Interviewer: What is the target, and where is its site?

Designer: It is a PemK/MazF family toxin of a type II toxin-antitoxin system, from the Bacteroidota/Chlorobiota group. The site spans strands and neighbouring loops. All structures and outcomes here come from computational prediction, not from measurement.

Interviewer: The target sequence is: MKKGDIVIVPFPFTDLSSQKRRPACVLLNTKIDVVLAFISTKLYYEPAFSIRLNPSDENGLKRESIIRIDKIVTLDSELVIGKLGEISSNEILELNNKMISCYRLKNYNP

The starting nanobody, numbered sequentially along its chain, is: QVQLVESGGGLVQVGGSLRLSCVVSGSISNFIGMGWYRQAPGKRREMVADISSDGTTYYAGSVKGRFTISRDNAKKTSYLQMNNVKPEDTGVYYCRLIARLGYWGQGTQVTVSS

The first step is I32E in the binder's CDR1, where isoleucine rests against target S17 and Q19. What happens?

Designer: It is a predicted gain and becomes the running best. E32 has no steady partner, but binder I98 now meets target I81, and binder A99 meets target S17. The loops may settle differently.

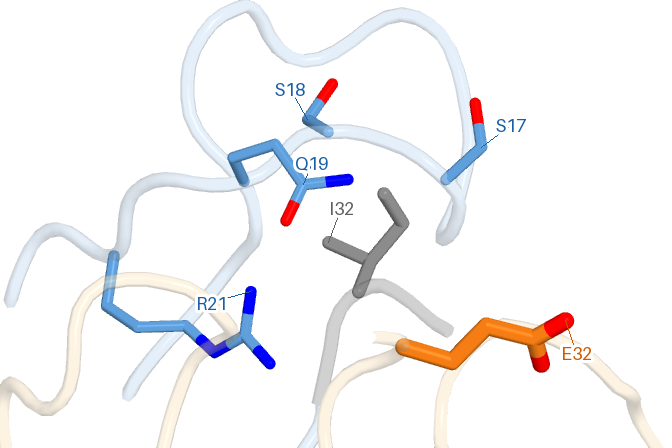
I32E is shown with target S17, S18, Q19 and R21, with the old side chain gray, the new orange and target residues blue. Dashes in these pictures mark polar contacts in a single prediction; the text goes by what most predictions agree on, which may be fewer bonds.

Interviewer: What about F31N with G33N? The originals graze target Q19 and R21, respectively.

Designer: The pair ranks far worse and is dropped. No reliable pose emerges, so contacts cannot assign blame.

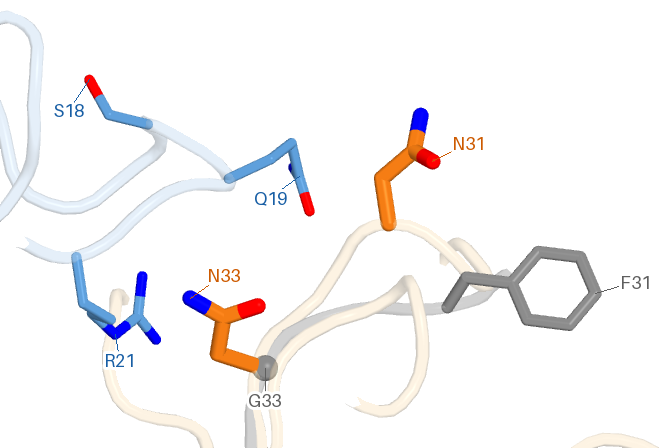
G33N and F31N are overlaid on the earlier pose near target S18, Q19 and R21.

Interviewer: In CDR2 come S52A, Y58W and Y59L. S52 brushes target Q19 and R21, Y58 lies against target I8, R21 and L84, and Y59 skims target G60 and L84.

Designer: Together they are predicted to boost binding, and all carry forward. A52 packs against target R21, while W58 keeps tyrosine's partners and adds target P23 and K62. L59 remains peripheral. The larger ring plausibly covers more nonpolar surface, though this step isolates no substitution.

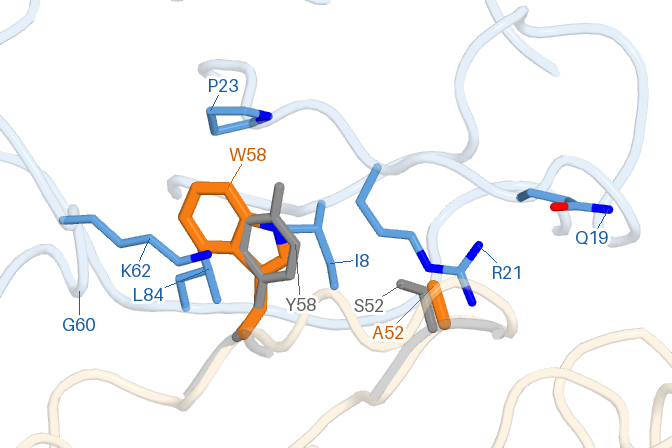
Y58W and S52A appear with target I8, R21, P23, K62 and L84.

Interviewer: And G33E alone, at the glycine grazing target R21?

Designer: That is a large predicted loss, without a dependable pose. Although glutamate could complement arginine, there may be no room for a side chain.

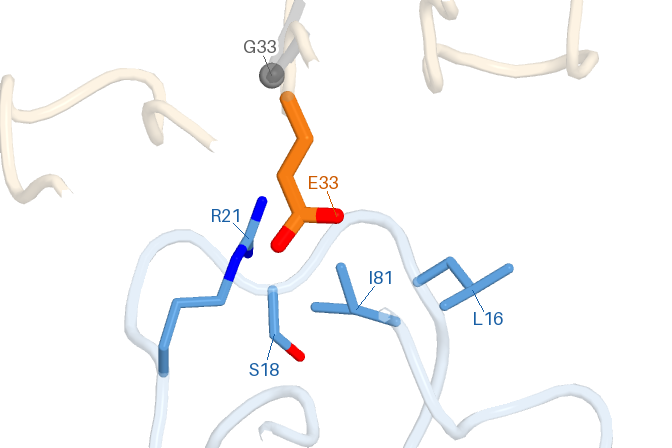
G33E is overlaid on the earlier pose near target L16, S18, R21 and I81.

Interviewer: Next are S53L, D54Y and L101W. S53 brushes target Q19, D54 brushes target Q19 and K20, and L101 in CDR3 leans on target L16.

Designer: They are predicted to be very harmful and are discarded. The pose is uncertain; added bulk or the lost negative charge could be responsible.

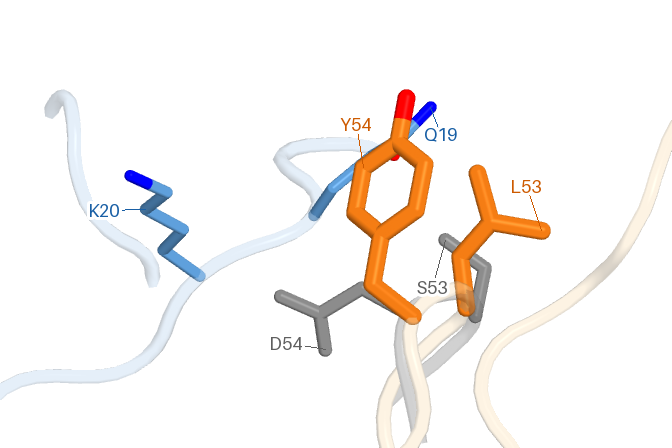
D54Y and S53L are overlaid on the earlier pose beside target Q19 and K20.

Interviewer: How do T56N and I98D fare? T56 in CDR2 just reaches target K62, and I98 in CDR3 sits against target L16 and I81.

Designer: This design is predicted to bind more tightly and becomes the running best. Neither new residue holds a steady contact. Binder A99 and L101 also leave target L16, and A99 leaves target S17. The contacts don't explain the gain.

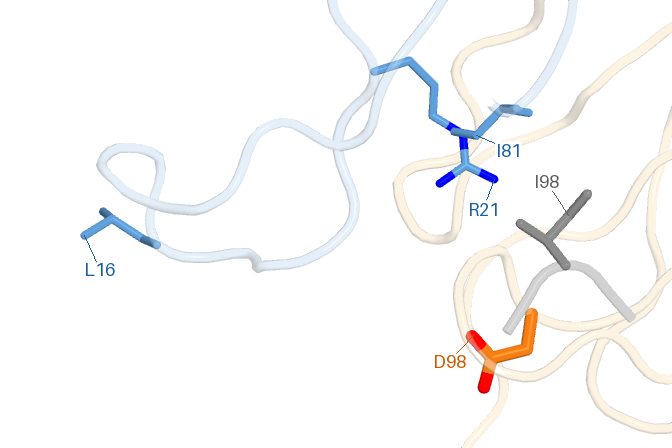
I98D appears with target L16, R21 and I81.

Interviewer: Then come E32I, A52E and D98H. Of the old residues, only A52 has a steady partner, target R21.

Designer: The ranking is about unchanged, so the running best stays. E52 packs against target K20 and R21, forming a salt bridge with the first and a hydrogen bond to the second's backbone. H98 meets target L16 and I81, while I32 stays free. Extra contacts may only repay the cost of burying polar groups.

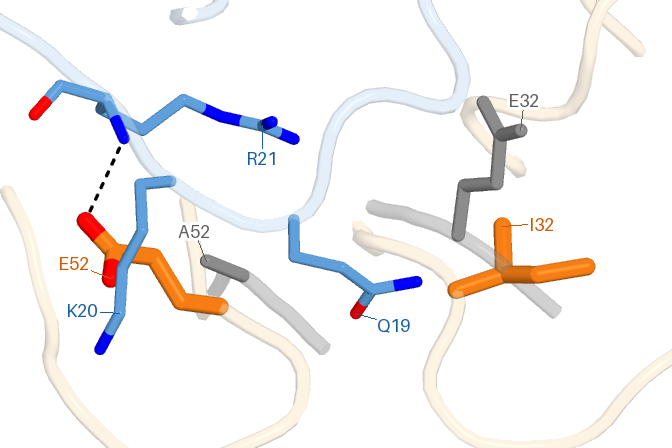
A52E and E32I appear with target Q19, K20 and R21.

Interviewer: What of F31N with D54Q? F31 now lacks a steady partner, and D54 lightly touches target K20.

Designer: Binding is predicted to be much weaker, with no trustworthy pose. Removing a negative charge near that lysine might matter, but this step cannot separate the substitutions.

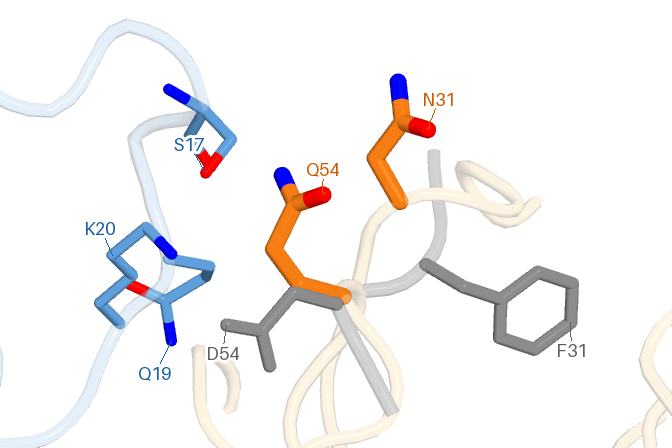
D54Q and F31N are overlaid on the earlier pose near target S17, Q19 and K20.

Interviewer: Suppose F31N comes with A52E and L101D. A52 rests on target R21, and the other two have no steady contact.

Designer: That ranks far worse too, leaving no reliable pose to explain why.

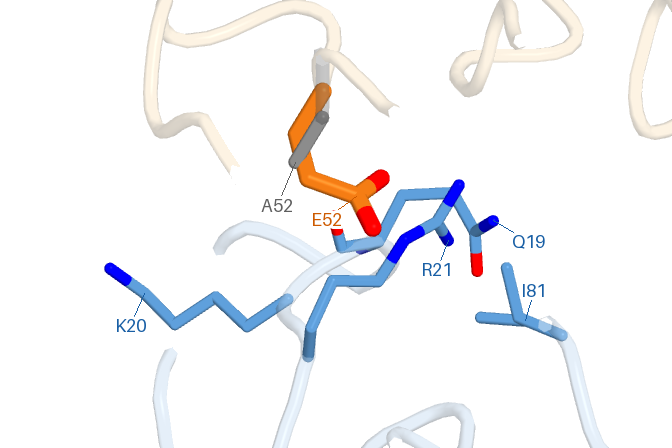
A52E is overlaid on the earlier pose near target Q19, K20, R21 and I81.

Interviewer: W58Y and L59Y restore two tyrosines. W58 covers target I8, R21, P23 and L84, while L59 skims target G60 and L84.

Designer: The reversal is predicted to diminish binding and is not kept. Y58 gains a hydrogen bond to target R21's backbone but loses target P23 and L84. Position 59's contacts are unchanged, so tryptophan's broader packing is the likelier advantage.

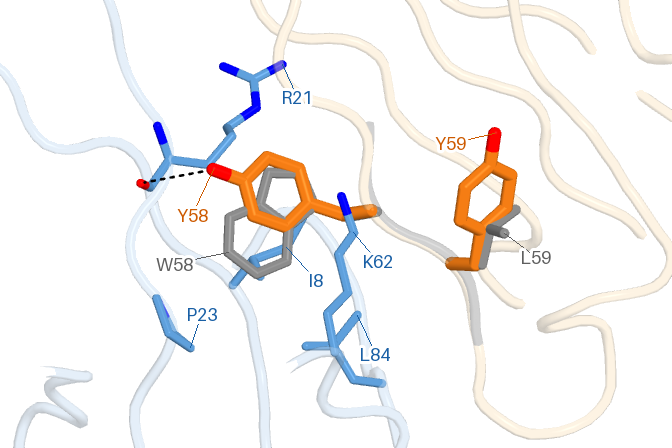
W58Y and L59Y appear with target I8, R21, P23, K62 and L84.

Interviewer: What about just F31N and A52E, replacing the unengaged phenylalanine and the alanine against target R21?

Designer: They are predicted to be harmless, though not adopted. N31 grazes target S17, S18 and Q19. E52 lies against target K20 and R21, hydrogen bonding to the latter's backbone. This implicates L101D in the earlier triple, although L101 has no steady target contact, and casts suspicion on G33N and D54Q in their pairings with F31N.

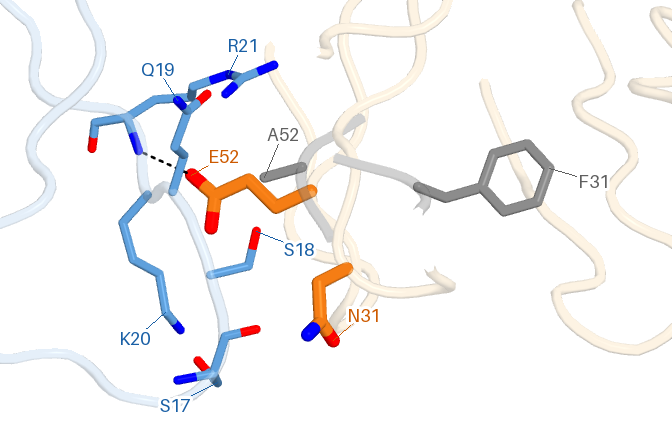
A52E and F31N appear with target S17, S18, Q19, K20 and R21.

Interviewer: Now take D50S, S53I and D54S in CDR2. D50 packs against target I8 and I81 and forms a salt bridge with target R21. S53 and D54 brush target Q19 and K20, respectively.

Designer: The predicted loss is large, and the pose unresolved. Removing two acidic side chains beside a basic patch is a plausible cause, though isoleucine could contribute.

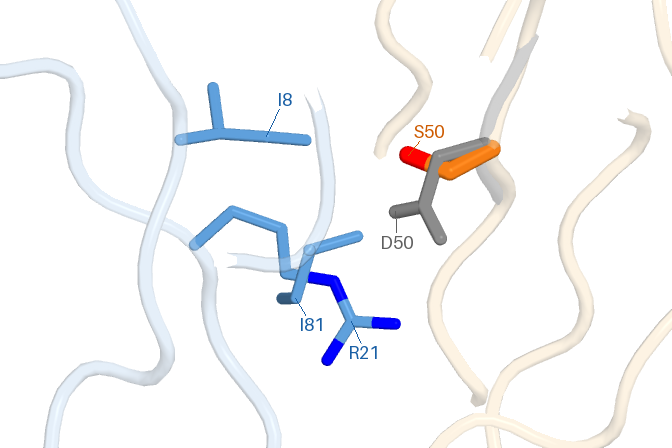
D50S is overlaid on the earlier pose near target I8, R21 and I81.

Interviewer: And D50S with T57N? D50 pairs with target R21, and T57's backbone hydrogen bonds to target K62.

Designer: This also ranks far worse, with no dependable pose. Asparagine could in principle keep a backbone bond, so I suspect the missing salt bridge, although D50S is not isolated.

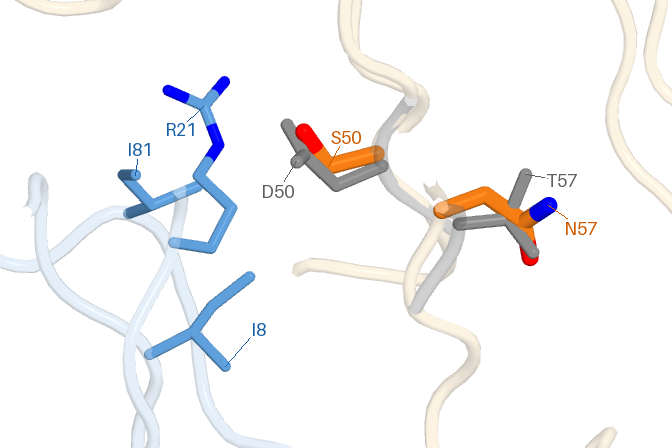
D50S and T57N are overlaid on the earlier pose near target I8, R21 and I81.

Interviewer: G33D and D54T replace residues that graze target R21 and K20, respectively. What follows?

Designer: They are predicted to diminish binding sharply, and no pose is convincing. Net charge is preserved, suggesting that charge placement or crowding matters more.

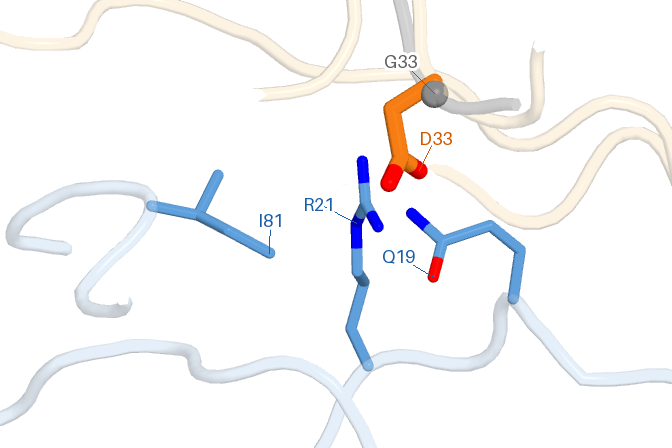
G33D is overlaid on the earlier pose near target Q19, R21 and I81.

Interviewer: Consider A52G, L59P and A99N. A52 contacts target R21, L59 skims target G60 and L84, and A99 has no steady partner.

Designer: The step is predicted to be roughly neutral, so the running best stands. G52 only brushes target Q19 and R21, P59 meets target K62, and N99 stays free. These positions seem tolerant, unless their effects cancel.

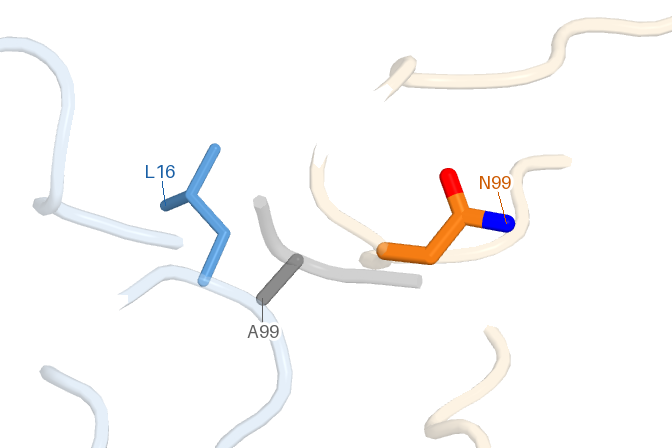
A99N appears near target L16, with the old binder laid onto the new pose.

Interviewer: What does G33T do, putting an uncharged side chain where glycine grazes target R21?

Designer: It is predicted to be very harmful, with no reliable pose. Charge alone therefore seems insufficient to explain this position. Tight space, or a backbone shape that needs glycine, would fit all four replacements.

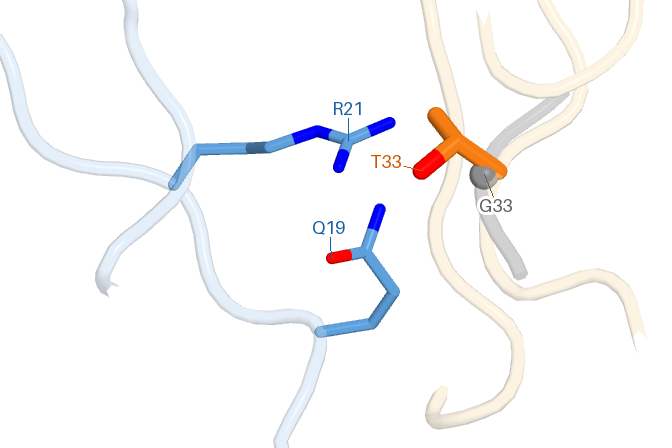
G33T is overlaid on the earlier pose beside target Q19 and R21.

Interviewer: And A52E, S53D and L59F? A52 rests on target R21, S53 brushes target Q19, and L59 skims target G60 and L84.

Designer: The combination ranks far worse. E52 again packs against target K20 and R21 with its bond to the backbone, D53 grazes target K20, and F59 keeps leucine's light contacts. These don't explain the loss. Since A52E is tolerated elsewhere, repulsion among binder E52, D53 and D54 is one possibility.

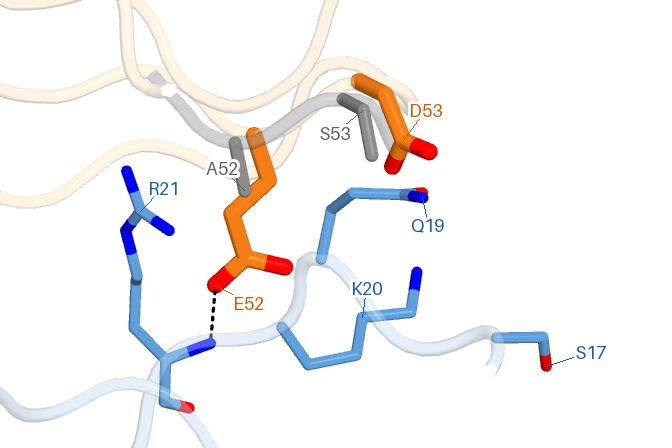
A52E and S53D appear with target S17, Q19, K20 and R21.

Interviewer: Which design is best overall?

Designer: The one carrying I32E, S52A, T56N, Y58W, Y59L and I98D. It ranks far better than the start, and its predicted interface is confident. Its sequence is: QVQLVESGGGLVQVGGSLRLSCVVSGSISNFEGMGWYRQAPGKRREMVADIASDGNTWLAGSVKGRFTISRDNAKKTSYLQMNNVKPEDTGVYYCRLDARLGYWGQGTQVTVSS

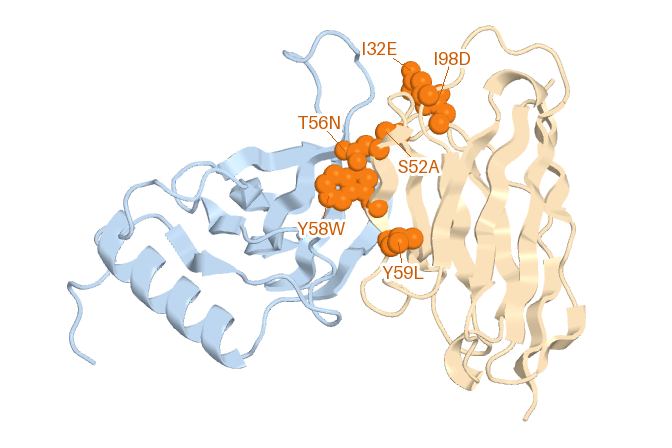
The final complex shows the target in pale blue and the binder in pale orange, with substituted side chains as orange spheres.

Interviewer: What does this target want from a binder?

Designer: The predictions favor an interface carried by CDR2 and the framework. That means an acidic binder D50 against target R21, and a broad aromatic W58 across target I8, R21, P23 and L84. Alanine suffices at binder position 52. Binder M47 supplies nonpolar packing against target I8, I81 and G82. Hydrogen bonds involving backbone atoms join binder Y37, T57, G61 and K64 to target I81, K62, L84 and L61, respectively.

The predictions also favor keeping glycine at binder position 33 and, less certainly because their substitutions come in combinations, S53, D54 and L101. They argue against stripping acids from CDR2 or crowding more together there, and extra contacts alone bring no assured predicted gain.